Q: What is the target, and where does the binder sit on it?

A: It is a bacterial peptidyl-prolyl cis-trans isomerase. The site combines strands bearing hydrophobic and polar side chains, a short helical stretch and several loops. Every structure and every effect on binding here is computed rather than measured, with outcomes reflecting how a structure predictor rates the interface.

Q: The target sequence is: MITLQTTFGDIKLELDFEKAPKTAANFKQYAEDGFYNGTIFHRVIDGFMIQGGGMTEDMKEKDSRDPIENEADNGLANNTGTIAMARTMDPHSASAQFFINVKDNDFLNHTGKNTQGWGYCVFGKVVEGMDVVNKIKGVPTGNSGFHQDVPKEPVLINNVIVEG

The starting binder, a nanobody numbered sequentially along its chain, is: QLQLVESGGGLVQAGGSLRLSCTASGFAHAMGWFRQGPGKEREFVASILVINGKTYYADSVKGRFTISRDNAKNTLYLQMNSLKSEDTAVYYCAADKDSEFSPGPDSQYWGKGTRVTVSS

Structure prediction before any mutation:
Amino acid sequence: MITLQTTFGDIKLELDFEKAPKTAANFKQYAEDGFYNGTIFHRVIDGFMIQGGGMTEDMKEKDSRDPIENEADNGLANNTGTIAMARTMDPHSASAQFFINVKDNDFLNHTGKNTQGWGYCVFGKVVEGMDVVNKIKGVPTGNSGFHQDVPKEPVLINNVIVEG
Amino acid sequence: QLQLVESGGGLVQAGGSLRLSCTASGFAHAMGWFRQGPGKEREFVASILVINGKTYYADSVKGRFTISRDNAKNTLYLQMNSLKSEDTAVYYCAADKDSEFSPGPDSQYWGKGTRVTVSS
Repeated sequence: MITLQTTFGDIKLELDFEKAPKTAANFKQYAEDGFYNGTIFHRVIDGFMIQGGGMTEDMKEKDSRDPIENEADNGLANNTGTIAMARTMDPHSASAQFFINVKDNDFLNHTGKNTQGWGYCVFGKVVEGMDVVNKIKGVPTGNSGFHQDVPKEPVLINNVIVEG
Repeated sequence: QLQLVESGGGLVQAGGSLRLSCTASGFAHAMGWFRQGPGKEREFVASILVINGKTYYADSVKGRFTISRDNAKNTLYLQMNSLKSEDTAVYYCAADKDSEFSPGPDSQYWGKGTRVTVSS
């Protein structure tokens, strides 16, 4: 169990170490290292997802470890309340940033081991605090420099509690 | 609509060099190169994050290829050195308009490709 303690309250996650072993372990390690402390949900799109874990309040990206292999071929779908890894256009480029689906996002699911079909790796789900996620998804957003959909008031991850 | 136009492809001997260019019609948060060899799926080659300049490379091209960008011209480059026959492919420019780290349905844009043939 991993708990994100945010500005809006706690979000409790259950990770799937069976279906996404490398991804779940990677996320847990960032949490244990305190990497997520002081990061924000910097990209929030109501009706889609909330994304965070890589940027500080000043919109600067934190230096992350090397990327991990994409495990999106694990059969887990990007349904409402699931947590998945953000990444660049390289399918195998996820590192620290993650998103929580606030809608069933079938177009993000793995359909094949190719550039268009790799999809985004689900590695867990919200088990408590969907009310917190739903508050975050609805905050006012705007542009911050080149970045779009940035909450006008920062939504901080103040601390991450790892249990077990 | 973001438009991407590649150039610089051609025939080159193994061990040789070639430089690809891609001009973008507007701002993107990330740009990169993909390639599709004969009978293969399109694969990632290299990318650059536009805001901070961080670069990423496929293992197969590390140390031989260099991605760079001219911000003033909205132009992406791929310098390909020490070319091998397995580098033969159509090379596609790609851009991610909405975010450097994306999920999003309409974020990726593609050029039409430029052909690179490496002869032995």

Each round edits the baseline, the best binder so far. What does Pro105Asp do?

A: Pro105 rests against target Phe107, and replacing it is a predicted gain, so Asp105 enters the baseline. It only grazes target Phe48 and Phe107, while binder Ser102 trades a hydrogen bond to target Tyr120 for packing. These contacts do not explain the gain.

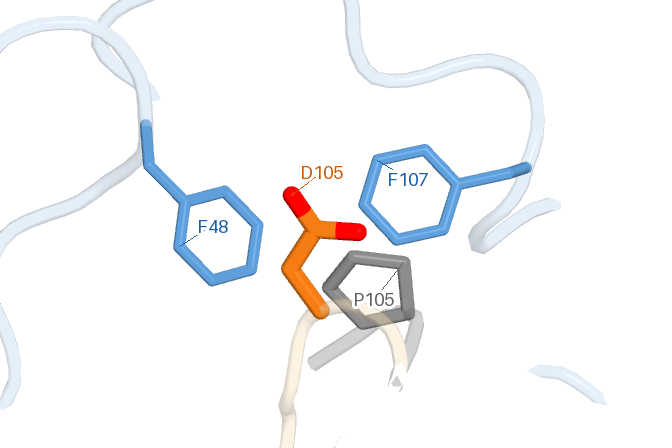
Pro105Asp beside target Phe48 and Phe107, with the old side chain gray, the new one orange and target residues blue. Only one of the repeated predictions is pictured each time, with dashes for its possible hydrogen bonds; only those that persist from model to model count as bonds in the text.

Q: What about Glu100Asn? Glu100 lies near target Glu61, another negative charge.

A: It is a large predicted loss, and the baseline stays. The model cannot place the variant reliably, so no contacts explain why removing an apparent repulsion hurts.

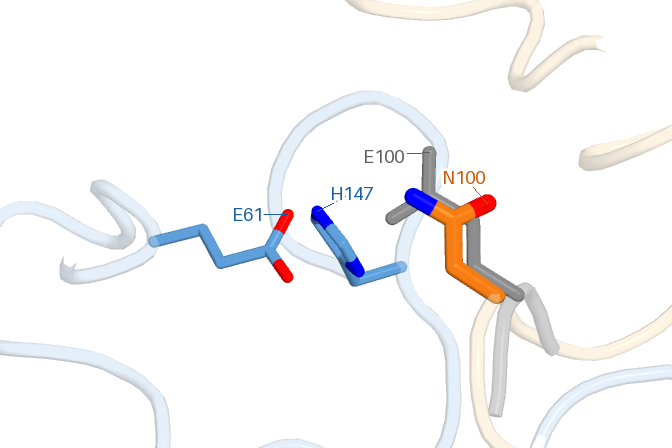
Glu100Asn near target Glu61 and His147.

Q: And Tyr56Arg/Lys97Tyr?

A: Tyr56 lies against target Thr88 and Ser93, and Lys97 brushes target Gln148. The variant is far less likely to bind, by the model, and is dropped. It has no dependable pose, and either edit could be responsible.

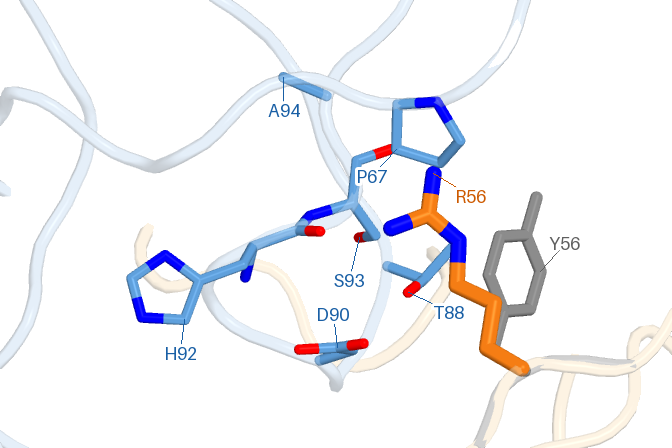
Tyr56Arg, laid onto the earlier design's pose, with target Pro67, Thr88, Asp90 and Ser93.

Q: How does His29Phe/Ser102Gln fare?

A: His29 touches target Phe146 and hydrogen-bonds to its backbone. Ser102 makes a backbone-to-backbone hydrogen bond with target Arg87 and contacts target Tyr120. The pair is predicted to be severely damaging and is not kept. Its placement is uncertain; glutamine may be too long for the serine's space, but that edit is not isolated.

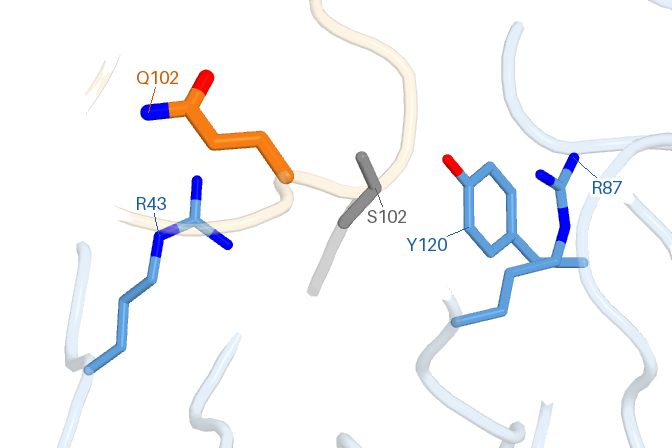
Ser102Gln among target Arg43, Arg87 and Tyr120.

Q: What happens with Tyr56Asn/Ser102Asp?

A: This changes the ring on target Thr88 and Ser93 and the serine beside target Arg87 and Tyr120. A large predicted loss leaves the baseline unchanged. No reliable complex emerges, so lost ring packing and a poorly accommodated charge are only possible causes.

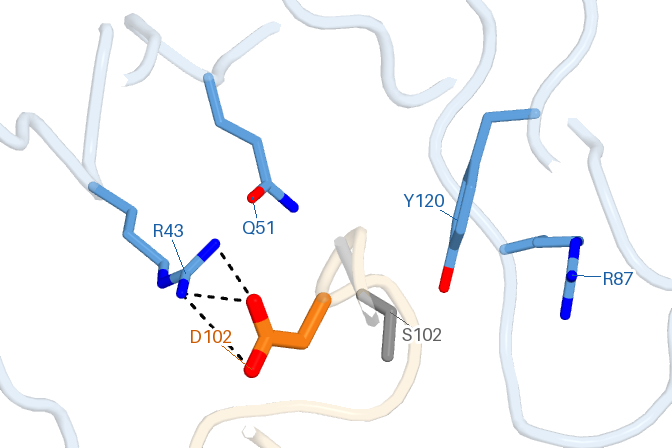
Ser102Asp with target Arg43, Gln51, Arg87 and Tyr120.

Q: Phe27 leans on target Phe146, and binder Met31 just reaches target Met89. What of Phe27Met/Met31Tyr?

A: By the model, it is much less likely to bind, and it is set aside. Giving up one aromatic contact or adding bulk elsewhere might matter, but there is no trustworthy structure to tell.

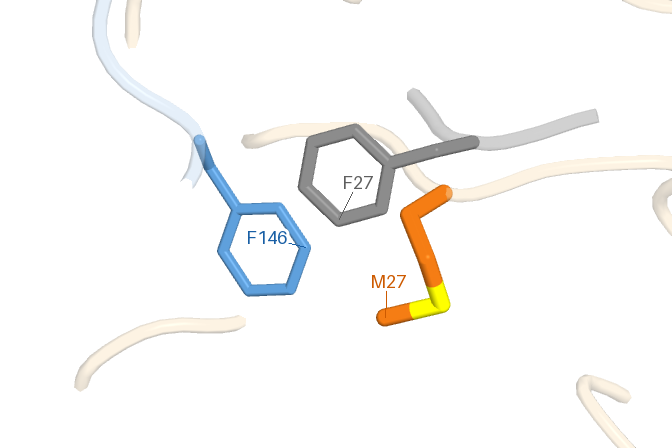
Phe27Met beside target Phe146.

Q: And the round with His29Tyr/Glu100Ser?

A: His29 holds target Phe146, while Glu100 neighbors target Glu61. The predicted loss is large, so neither edit carries forward. The pose is unresolved, though the Glu100Asn result casts suspicion on losing the glutamate.

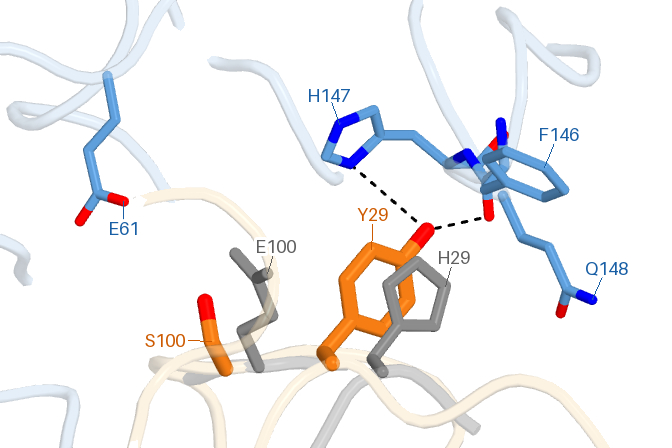
His29Tyr/Glu100Ser with target Glu61, Phe146, His147 and Gln148.

Q: What does Met31Gln/Phe101Leu change?

A: Met31 skims target Met89. Phe101 nestles among target Glu61, Arg87, Thr88 and Gln97, its backbone hydrogen-bonded to target Gln51. The edits are predicted to be highly damaging and are discarded. Leucine may fill the ring's space poorly, but with two edits and no credible pose, that is conjecture.

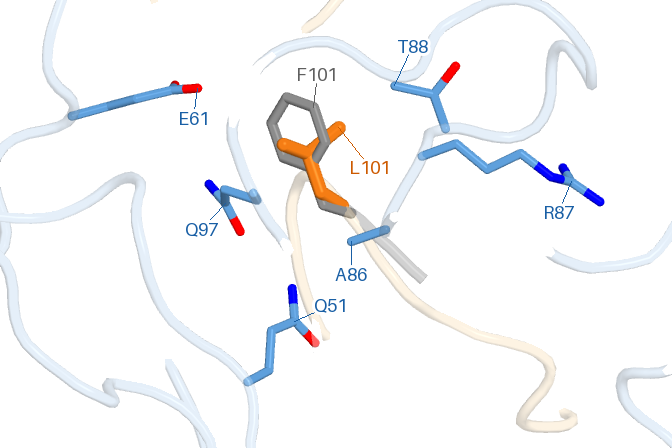
Phe101Leu among target Gln51, Glu61, Arg87, Thr88 and Gln97.

Q: How about Phe101Tyr/Gln108Tyr?

A: Phe101 occupies that same pocket, and Gln108 has no consistent target contact. This is a large predicted gain, and both edits join the baseline. Tyr101 keeps the old contacts and adds a hydrogen bond to target Glu61, while Tyr108 settles against target Met89. Binder Lys54 gains a salt bridge to target Glu61, and binder Phe44 and Leu49 reach target Pro91 and Thr88, respectively. A hydroxyl plausibly suits the polar pocket, and a ring suits methionine, so both edits may contribute.

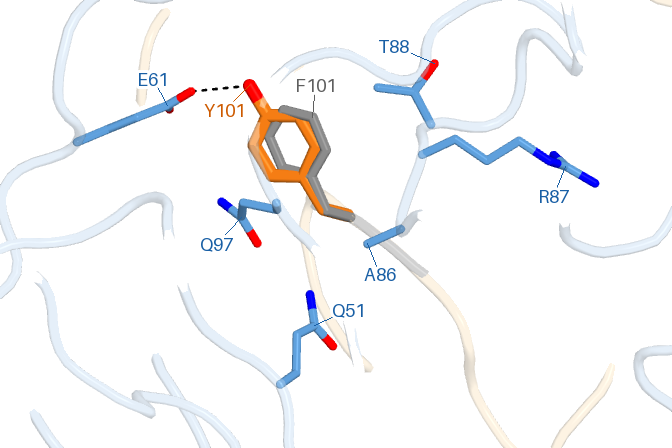
Phe101Tyr among target Gln51, Glu61, Arg87, Thr88 and Gln97.

Q: Binder Asn52 also hydrogen-bonds to target Glu61. What follows from Asn52Gly?

A: It is predicted to be tolerated, with no real change, so the baseline stands. The hydrogen bond goes, as does the salt bridge from binder Lys54, while the backbone of binder Glu100 gains a hydrogen bond to target Thr88. The asparagine's bond appears dispensable.

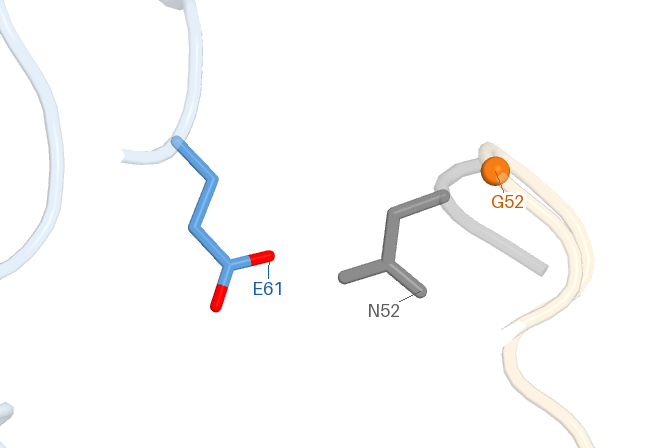
Asn52Gly beside target Glu61.

Q: And Asn52Ser/Asp105Pro?

A: Asn52 bonds to target Glu61, and Asp105 now sits against target Phe48. Together the edits are predicted to be advantageous and become the baseline. Ser52 hardly reaches target Glu61, but Pro105 meets target Ile45 and Phe48. Binder His29 and Arg42 add packing with target Gln148 and Thr115, respectively. Proline seems suited to its hydrophobic patch, yet the reverse edit is a predicted gain in the starting design, so context or Ser52 may be responsible.

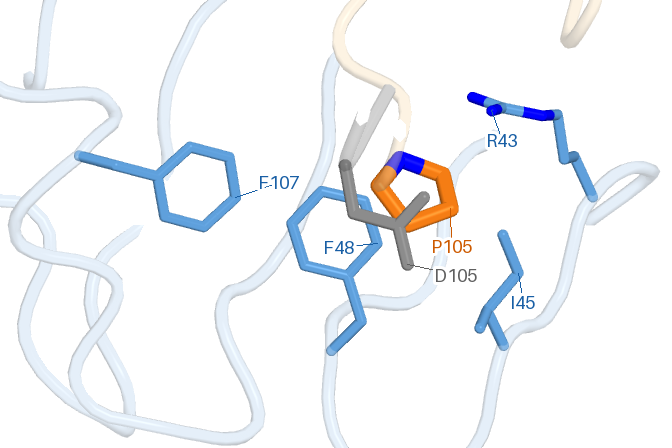
Asp105Pro near target Arg43, Ile45, Phe48 and Phe107.

Q: What comes of His29Tyr/Tyr108Trp?

A: His29 bonds to the backbone of target Phe146 and touches target Gln148; Tyr108 covers target Met89. The variant is about as likely to bind, by the model, and is not adopted. Both new rings preserve those contacts, which may explain the tie, and Tyr29 adds packing with target Phe146. That points further toward Glu100Ser as the trouble in His29Tyr/Glu100Ser.

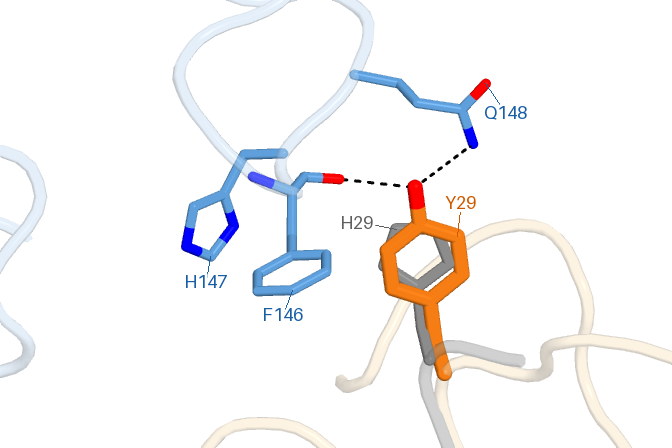
His29Tyr beside target Phe146, His147 and Gln148.

Q: What about Tyr56Met/Ser102Phe?

A: Tyr56 still meets target Thr88 and Ser93. Ser102 now adds side-chain hydrogen bonds to target Tyr120 and the backbone of target Arg87. The result is a large predicted loss, and the baseline holds. Met56 shifts to target Pro67 and Ser93. Phe102 keeps the backbone pairing and presses on target Thr88, Met89 and Tyr120, but lacks serine's hydroxyl bonds. Binder Glu41 and Arg42 lose contacts with target Asn114 and Thr115, suggesting that the edits displace the binder.

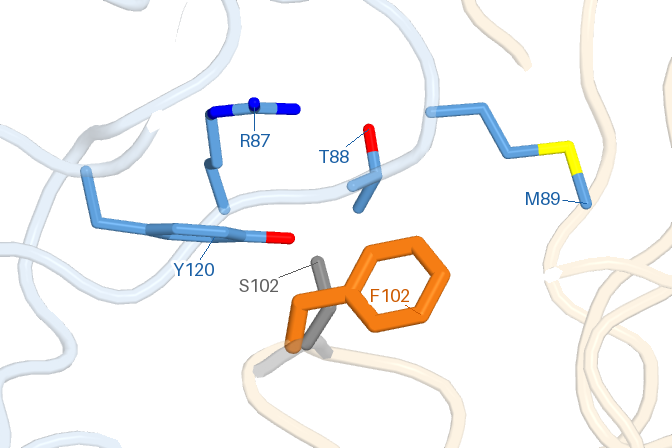
Ser102Phe among target Arg87, Thr88, Met89 and Tyr120.

Q: How does Ala30Met/Glu100Ser compare?

A: Ala30 lightly brushes target Met89, and Glu100 remains near target Glu61. The pair is predicted to be damaging and is left behind. Met30 lies against target Thr88 and Met89, while Ser100 only skims target Arg87 and Thr88. Binder Arg42 loses packing and backbone pairing with target Thr115, which may outweigh the added contacts.

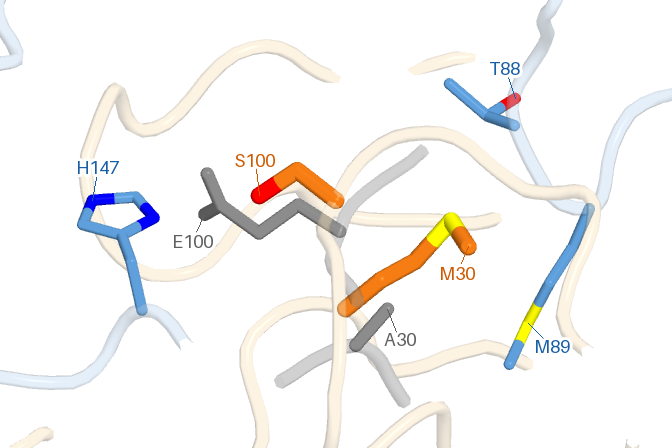
Ala30Met/Glu100Ser with target Thr88, Met89 and His147.

Q: Pro105 contacts target Ile45 and Phe48. What does Pro105Ile do?

A: There is neither a predicted gain nor a loss, and proline stays. Ile105 keeps only target Phe48, suggesting that the proline ring is not essential.

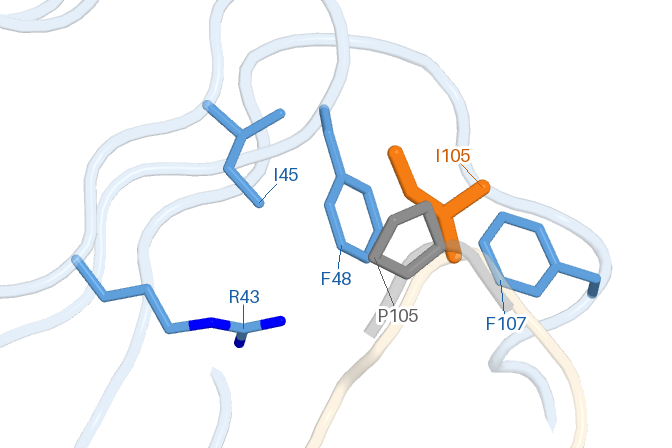
Pro105Ile near target Arg43, Ile45, Phe48 and Phe107.

Q: And Ile51Thr/Tyr101Asn?

A: Ile51 rests on target Phe146 and His147, and Tyr101 fills its pocket, bonded to target Glu61. The model finds this variant far less likely to bind, so it is dropped. Thr51 makes no lasting contact, and Asn101 loses target Glu61 and Thr88. Binder Ser102 also loses its side-chain bond to target Arg87. Both replacements are probably too short, though their shares cannot be separated.

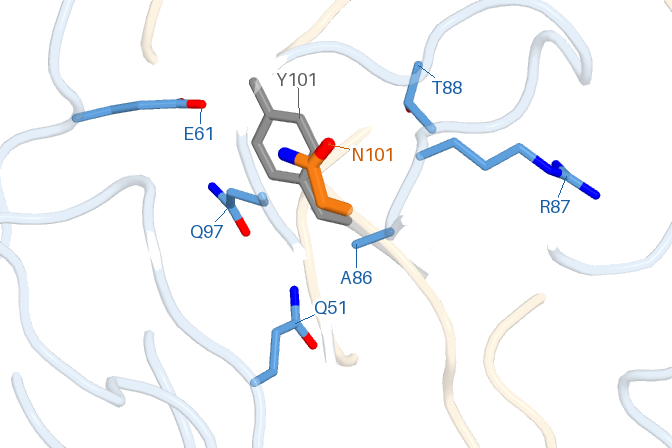
Tyr101Asn among target Gln51, Glu61, Arg87, Thr88 and Gln97.

Q: What about Tyr101Phe alone, removing the hydroxyl that bonds to target Glu61?

A: That is a predicted loss, so tyrosine remains. Phe101 stays in the pocket but lacks that hydrogen bond and the packing with target Thr88. This single edit supports the hydroxyl as part of the predicted gain from Phe101Tyr/Gln108Tyr.

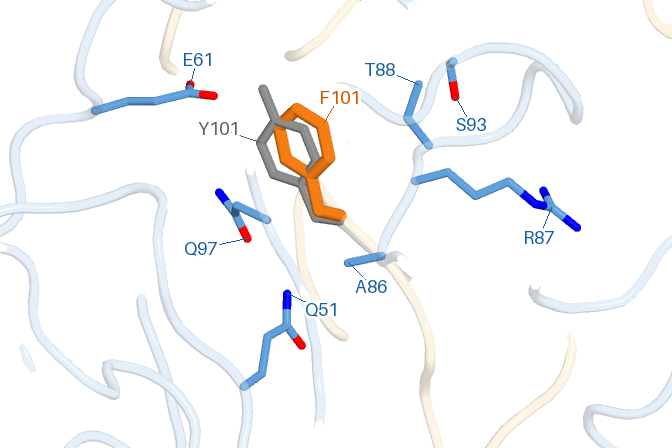
Tyr101Phe among target Gln51, Glu61, Arg87, Thr88 and Gln97.

Q: Which design is best overall?

A: The one carrying Asn52Ser/Phe101Tyr/Gln108Tyr, with Pro105 as in the start. By the model, it is far more likely to bind than the starting design, and its interface is confidently predicted.

Its sequence is: QLQLVESGGGLVQAGGSLRLSCTASGFAHAMGWFRQGPGKEREFVASILVISGKTYYADSVKGRFTISRDNAKNTLYLQMNSLKSEDTAVYYCAADKDSEYSPGPDSYYWGKGTRVTVSS

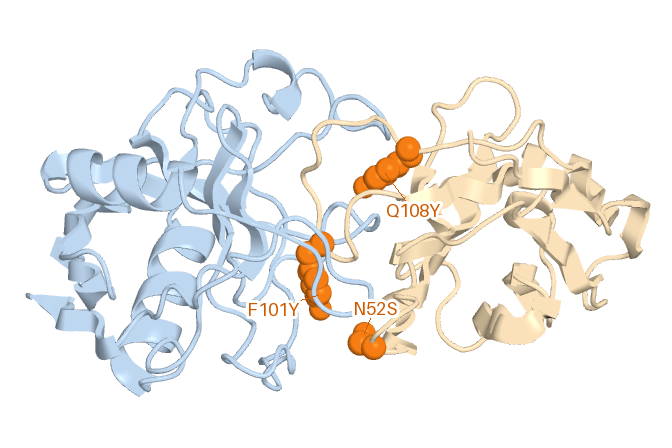
The final complex, with the target pale blue, the binder pale orange and side chains that differ from the start as orange spheres.

Q: What does this target want from a binder?

A: The predictions favor a closely fitted central loop. Binder position 101 does best with tyrosine, whose ring fills the pocket while its hydroxyl reaches target Glu61. Binder Ser102 offers a small hydrogen-bonding side chain to target Arg87 and Tyr120. Binder Pro103, never varied, lies among target Phe48, Phe99, Leu108 and Tyr120.

Around that loop, the favored designs keep binder Phe27 and Ile51 against target Phe146, binder Tyr56 against target Thr88 and Ser93, and an aromatic ring at binder position 108 over target Met89. Binder positions 29, 52 and 105 allow some variety.

The predictions argue against shrinking binder residue 101 or replacing binder Ser102 or Tyr56, although much of that evidence comes from paired edits. They also favor keeping binder Glu100: despite the nearby negative charge, every variant without it is a predicted loss.